Client: What surface does this 64-residue minibinder cover on its target, a MarR family transcriptional regulator from Lachnospiraceae?

Target: MMSQRELTERLHLQRASVSEILGKLEMRQLVVREQSLSDRRSQDIRLTAEGIRAAEEIAGRQKTEYDELFEDIAEEEQKTLYELLGKLLEKWRRR

Starting binder: SRSERQEAIYLQFLLARNLLAKSGDVEEALREASITLSTFIDEGADDDEKIDGLLFFLDFIRKQ

Predicted starting complex, target first:
Amino acid sequence: MMSQRELTERLHLQRASVSEILGKLEMRQLVVREQSLSDRRSQDIRLTAEGIRAAEEIAGRQKTEYDELFEDIAEEEQKTLYELLGKLLEKWRRR
Amino acid sequence: SRSERQEAIYLQFLLARNLLAKSGDVEEALREASITLSTFIDEGADDDEKIDGLLFFLDFIRKQ
């Protein structure tokens, strides 16, 4: 369980953007928001049982994609690719 | 094009996720996942992709 404030801080996104996505999750009954005991100005976010199942389903699909894409690429090469993509995406920064 | 840039961002997110699963440093893994997810959400992910990405992030945090 994580507060909405913590989530916003970790993701480096605008509060409104995080709130909008959380609202969509809540409408689908994948999360619930509860008043935070530690911060009255923020809410705690908790996955429902359906949210956990949805997350596990997504993880399974993404693992299959990953295994197919990277079956012949060693872990050190994957780390290098991650870093090189980061450099490339920095050059593609928003124009 | 946005499609090519979006695919590169998605690929980087997949790599971060798998490297996370193998990492012994949870805070480093969370930082990298946060950066790549933030980039994905901000760079034109559709609503379903935003939902999936945030669900993954919340589930990862729950398991720690």

Consultant: Its three helices cover a mostly helical surface, rich in leucine and isoleucine, with aromatic and charged residues among them. All structures and binding outcomes here are computed predictions, not measurements. Each step edits the baseline, the best binder so far.

Client: Binder Tyr10 only grazes target Gln62 and Glu65. How does predicted affinity change with Y10H?

Consultant: It rises sharply, and the edit is kept. His10 lies against target Glu65 and hydrogen bonds to it. The shorter side chain probably places its donor better for that carboxylate.

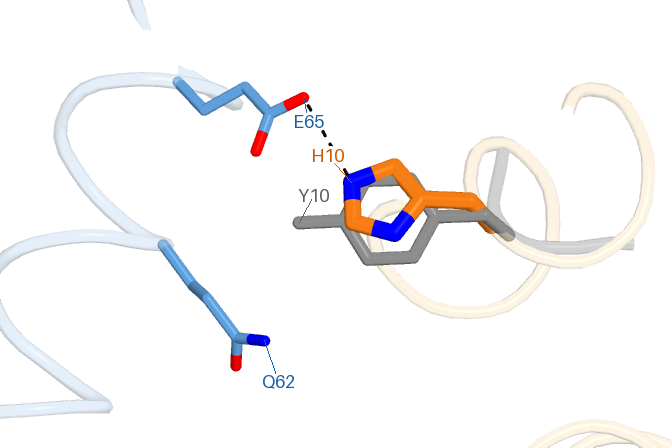
Y10H beside target Gln62 and Glu65, with the old side chain gray, the new one orange and target residues blue. The close-ups each come from a single predicted structure, whose polar contacts are dashed; the text goes by what most predictions agree on, which may be fewer bonds.

Client: Binder Glu27 forms a salt bridge with target Arg10, and Ile61 touches target Met2. Are E27N and I61L together predicted to strengthen or weaken binding?

Consultant: Predicted to weaken it, so the baseline stands. Leu61 still touches Met2, but neutral Asn27 hardly reaches Arg10. The lost charge pair is a plausible cause, though neither edit is isolated.

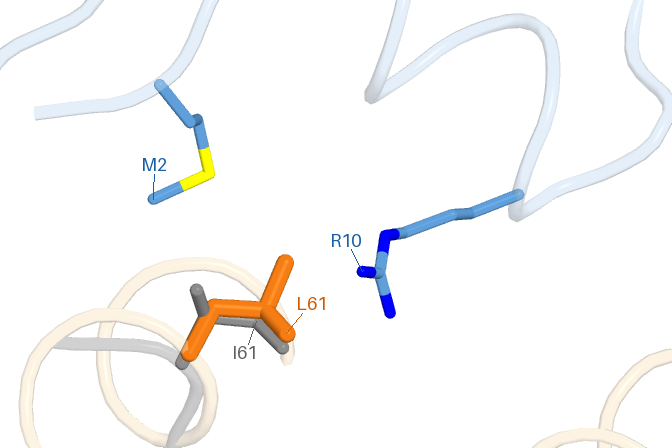
I61L with target Met2 and Arg10.

Client: Binder Gln12 touches target Tyr82 and Leu85, hydrogen bonding to the former's backbone, while Leu30 grazes target Arg10. What's the predicted outcome of Q12Y with L30A?

Consultant: An improvement, and both carry forward. Tyr12 spans target Tyr82, Leu85, Gly86 and Leu89, while Ala30 stays peripheral. Binder Glu28 also gains a hydrogen bond to Tyr82. The ring may fill the space beside the glycine, but either edit could contribute.

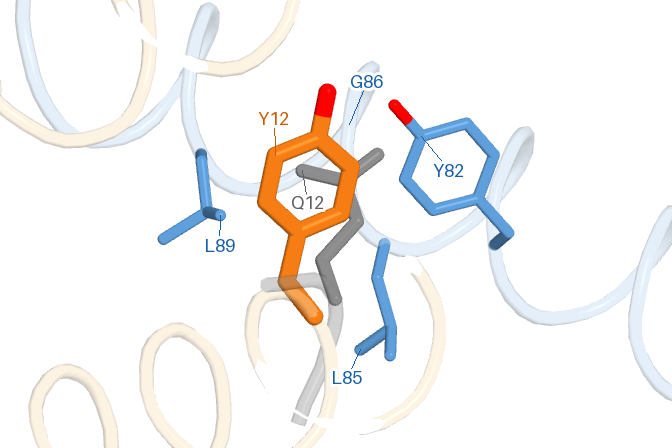
Q12Y with target Tyr82, Leu85, Gly86 and Leu89.

Client: Binder Asn18 hydrogen bonds to target Tyr66. If the baseline acquires N18P, which way does predicted binding move?

Consultant: Steeply downward. Pro18 touches Tyr66 without the hydrogen bond and, lacking a backbone NH, probably strains the first helix.

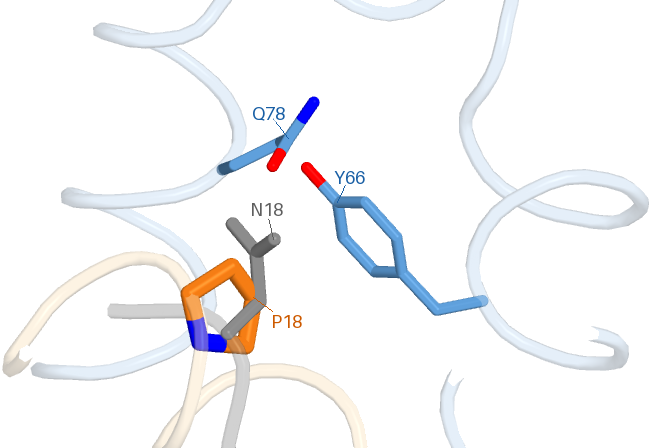
N18P with target Tyr66 and Gln78.

Client: Binder Leu55 rests on target Leu25, Ala54 and Ala55, and Arg62 on target Ile52. Does binding survive L55F with R62G intact?

Consultant: No, it is predicted to weaken greatly. Phe55 reaches more of the target, including Leu30, Leu47 and Ile58, while Gly62 loses contact. The ring may crowd its site, or glycine may loosen the helix.

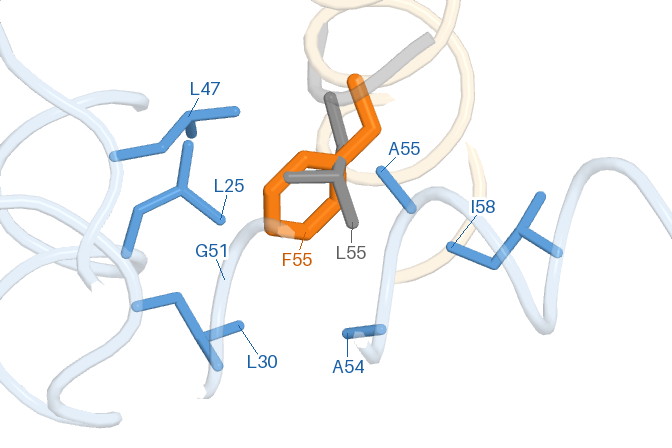
L55F with target Leu25, Leu30, Leu47, Ala55 and Ile58.

Client: Binder Tyr12 covers target Tyr82, Leu85, Gly86 and Leu89. After Y12L, does the binder hold more or less avidly?

Consultant: Far less avidly, by prediction. Leu12 misses Gly86, and binder Glu28 loses Tyr82. This suggests the patch needs tyrosine's breadth or hydroxyl, beyond mere hydrophobicity.

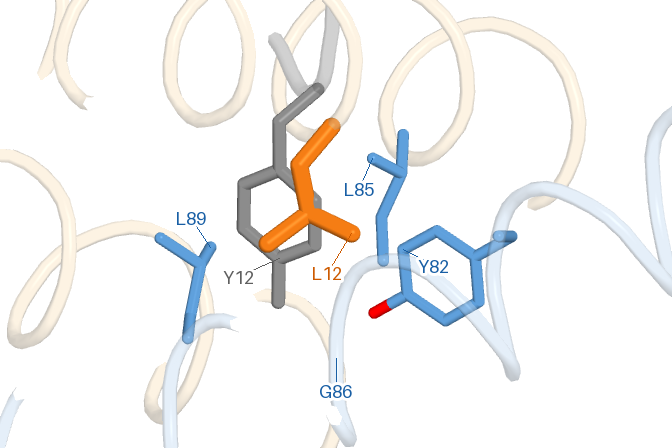
Y12L with target Tyr82, Leu85, Gly86 and Leu89.

Client: Binder Glu28 hydrogen bonds to target Tyr82, and Ile61 meets target Met2. Describe the change in predicted affinity from E28P with I61Q.

Consultant: It falls sharply. Gln61 keeps Met2, but Pro28 has no stable target contact. The lost bond and a proline within the second helix are likely culprits, though Gln61 may share the blame.

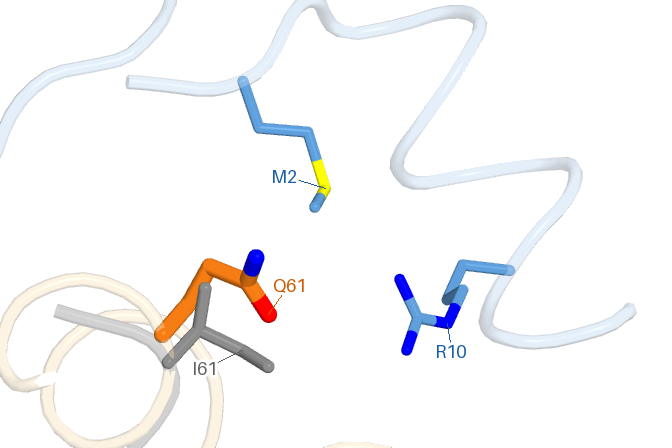
I61Q with target Met2 and Arg10.

Client: Binder Leu19 lies against target Lys79 and Tyr82, and Asp59 against target Ala55. Should L19V with D59E strengthen or weaken binding?

Consultant: They are predicted to weaken it greatly. Shorter Val19 loses Lys79, and Glu59 keeps Ala55 but approaches target Glu56. Reduced packing and charge repulsion could both matter.

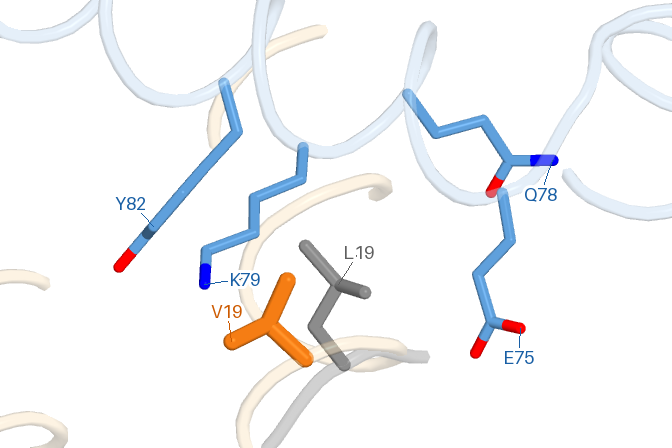
L19V with target Lys79 and Tyr82.

Client: Binder Leu58 nestles among target Leu7, Ile45 and Leu47. What's the predicted outcome of L58I?

Consultant: A large reduction. Ile58 keeps Leu7 and Leu47 but loses Ile45. Branching nearer the backbone apparently fits this site poorly, even at the same size.

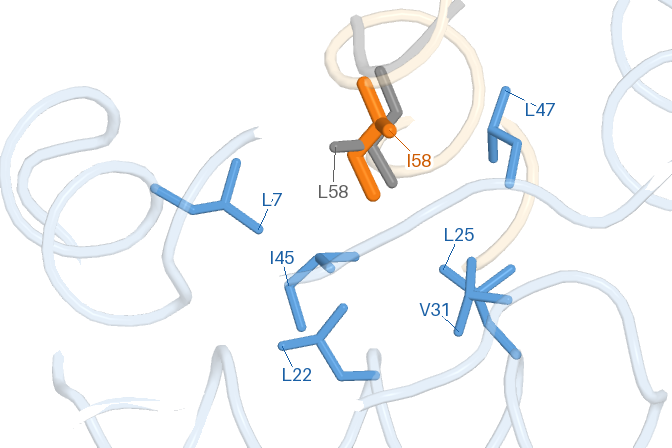
L58I with target Leu7, Ile45 and Leu47.

Client: Binder Leu19 still touches target Lys79 and Tyr82. If the baseline acquires L19I, where does predicted binding go?

Consultant: Upward, and the edit joins the baseline. Ile19 has the same partners, and binder Ala8 gains target Leu89. A subtly better fit is possible, but the contacts offer no clear explanation.

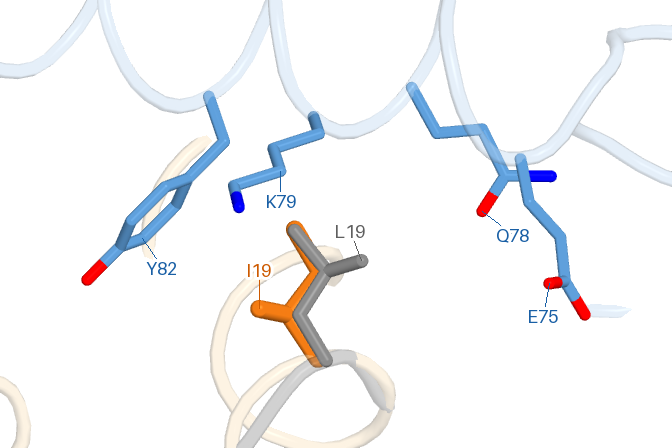
L19I with target Lys79 and Tyr82.

Client: Binder Leu14 touches target Gln62, Glu65, Tyr66 and Phe70, and Ile35 touches target Leu89 and Glu90. Does binding survive L14H with I35E intact?

Consultant: No, predicted binding weakens severely. His14 keeps only the aromatics, Glu35 disengages, and binder His10 loses its bond to Glu65. Both sites probably prefer hydrophobic side chains, and Glu90 may repel the new carboxylate, but the effects cannot be separated.

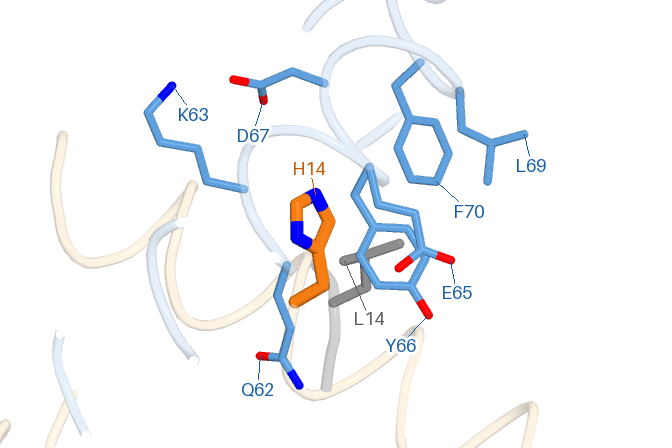
L14H with target Gln62, Glu65, Tyr66 and Phe70.

Client: Binder Leu55 now sits on target Gly51, Ala54 and Ala55. After L55W, is binding more or less avid?

Consultant: Much less avid, as modelled. Trp55 meets target Ile58 instead, and the binder shifts position. The indole seems too bulky to sit so close to that helix.

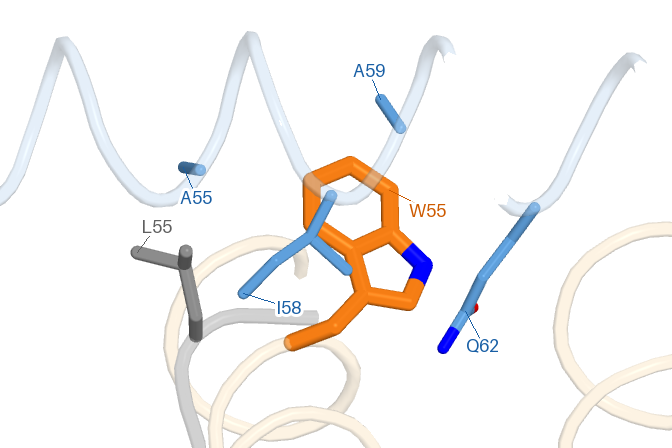
L55W with target Ala55, Ile58, Ala59 and Gln62, the old binder overlaid on the new pose.

Client: Binder Ala8 touches target Leu89 and Trp92, and Ile41 touches target Ile21. How does predicted affinity change with A8V and I41K?

Consultant: It falls steeply. Val8 keeps both partners, while Lys41 leaves Ile21 and merely brushes target Gln14 and Ser17. Trading a hydrophobic contact for a charge may hurt, as may valine's extra bulk.

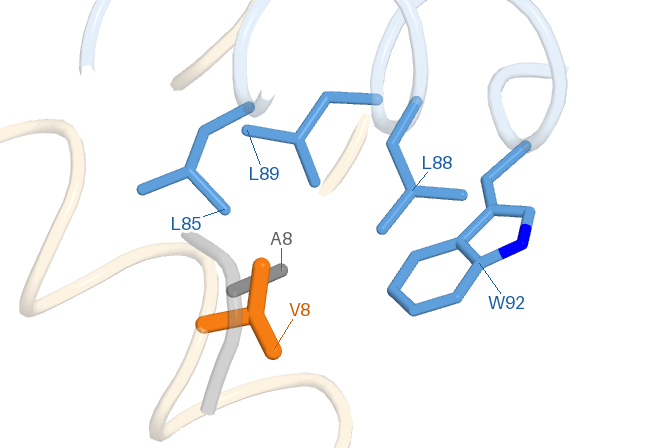
A8V with target Leu89 and Trp92.

Client: Binder Lys50 leans on target Ile21. Is K50M predicted to strengthen or weaken binding?

Consultant: Neither; predicted binding stays about the same, and the baseline stands. Met50 also touches Ile21, probably much as lysine's carbon chain does.

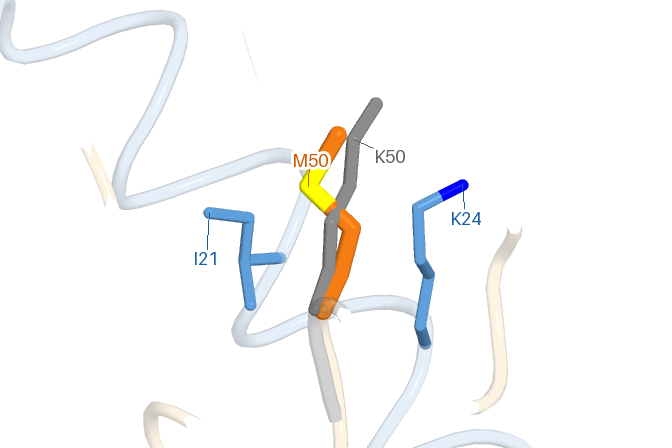
K50M with target Ile21 and Lys24.

Client: And what's the predicted outcome of K50I, at that same contact with target Ile21?

Consultant: No meaningful shift, so Lys50 stays. Ile50 keeps Ile21, though binder Ile41 loses it. The charge at position 50 appears dispensable.

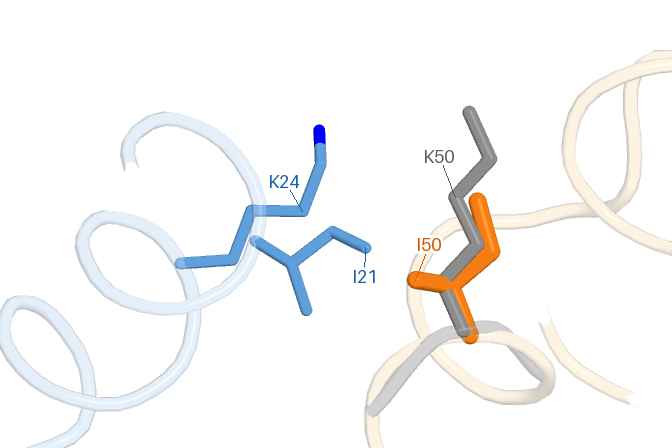
K50I with target Ile21 and Lys24.

Client: Binder Leu54 contacts target Leu7, Ile21, Leu22 and Leu25, and Leu58 contacts target Ile45 and Leu47. With L54W and L58W, which way would predicted binding move?

Consultant: Far downward. Trp54 trades Leu22 and Leu25 for target Leu11 and Leu13, and Trp58 adds target Leu7 and Leu22. Contacts from the binder's other helices drop away, suggesting the two rings together overfill the site.

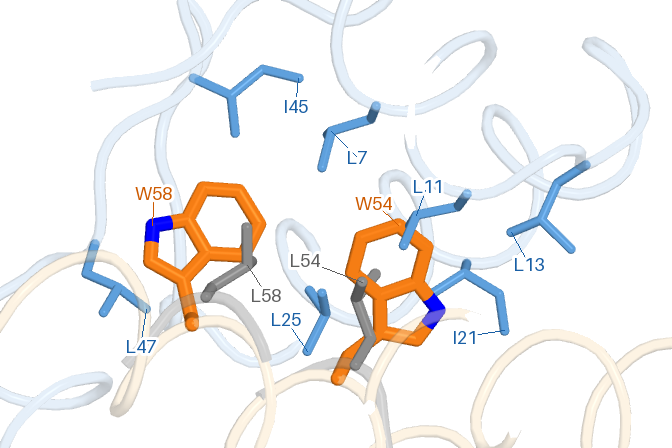
L54W and L58W with target Leu7, Leu11, Ile21, Ile45 and Leu47.

Client: Binder Asn18 has its hydrogen bond to target Tyr66. Does predicted binding survive N18R?

Consultant: Yes, about intact, though Asn18 stays in the baseline. Arg18 also touches and hydrogen bonds to Tyr66, which may explain why it is tolerated where proline is not.

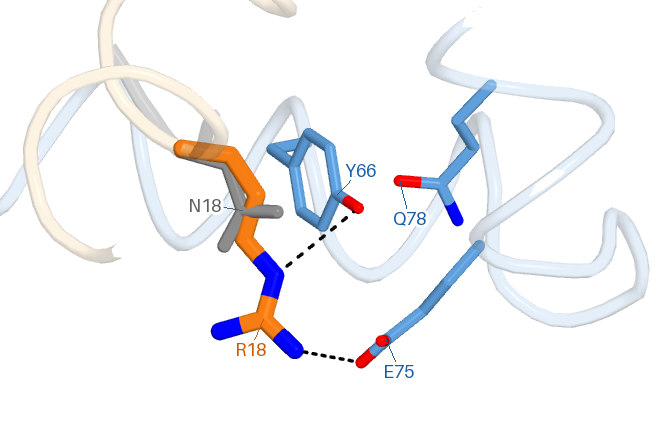
N18R with target Tyr66, Glu75 and Gln78.

Client: Take N18R at target Tyr66 together with L55S, where binder Leu55 covers target Gly51, Ala54 and Ala55. Is binding more or less avid?

Consultant: Far less avid, by prediction, with a placement too uncertain to describe contacts. Since N18R alone changes little, L55S is the likely cause, presumably because small, polar serine cannot replace leucine's packing.

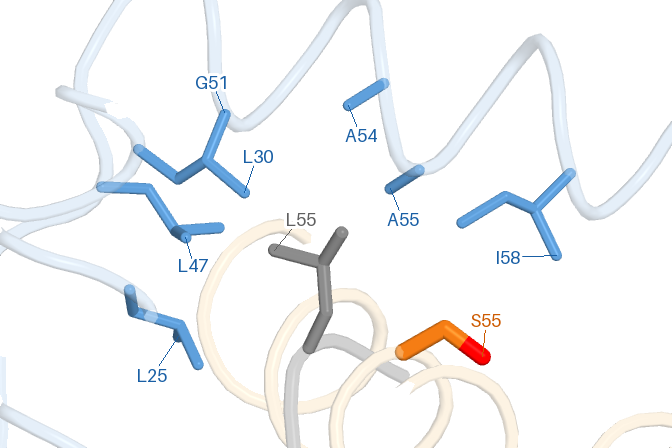
L55S with target Gly51, Ala54 and Ala55, the variant overlaid on the earlier design's pose.

Client: Binder Ala33 just skims target Leu11. Describe the change in predicted affinity from A33E.

Consultant: It falls sharply. Glu33 finds no lasting partner, and binder Glu28 loses target Tyr82. The larger, charged residue may disturb the binder's own packing, but the contacts leave the cause open.

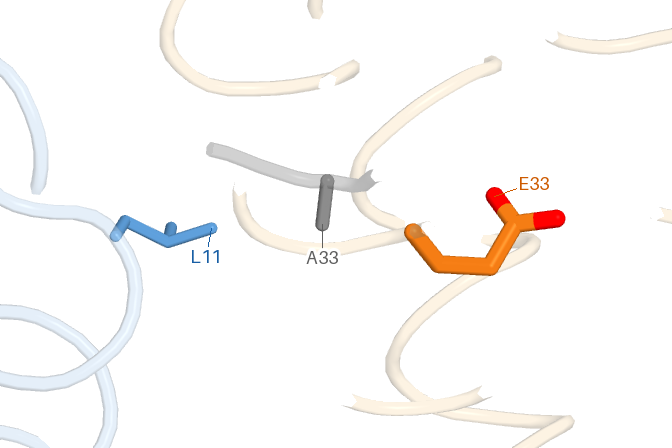
A33E with target Leu11.

Client: Which design comes out best?

Consultant: The one carrying Y10H, Q12Y, L19I and L30A, predicted to bind far better than the start, with a confidently modelled interface.

Final binder: SRSERQEAIHLYFLLARNILAKSGDVEEAAREASITLSTFIDEGADDDEKIDGLLFFLDFIRKQ

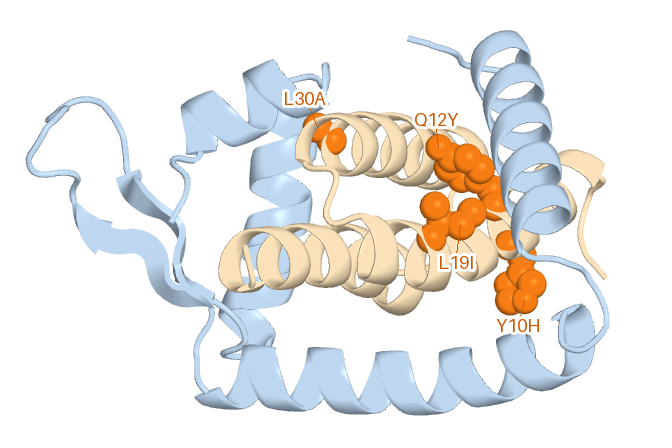
The final complex, with the target pale blue, the binder pale orange and side chains that differ from the start as orange spheres.

Client: So what does this target want from a binder?

Consultant: On the binder's first helix, the predictions favor histidine at 10 for target Glu65, tyrosine at 12 across target Tyr82 to Leu89, a hydrogen bonding side chain at 18 for target Tyr66, and isoleucine at 19. On the third, they favor leucines at 55 and 58 against the target's hydrophobic surface, while 50 accepts lysine, methionine or isoleucine. Paired edits suggest, less firmly, keeping binder Leu14, Ile35, Ile41 and Leu54 for packing, Glu27 for target Arg10, and Glu28 for target Tyr82.

They disfavor proline within the binder's helices, bulky rings in place of the third helix's interface leucines, serine at 55, isoleucine at 58 and glutamate at 33. Shape seems to matter as much as hydrophobicity: the same swap of leucine for isoleucine raises predicted affinity at 19 and sharply lowers it at 58.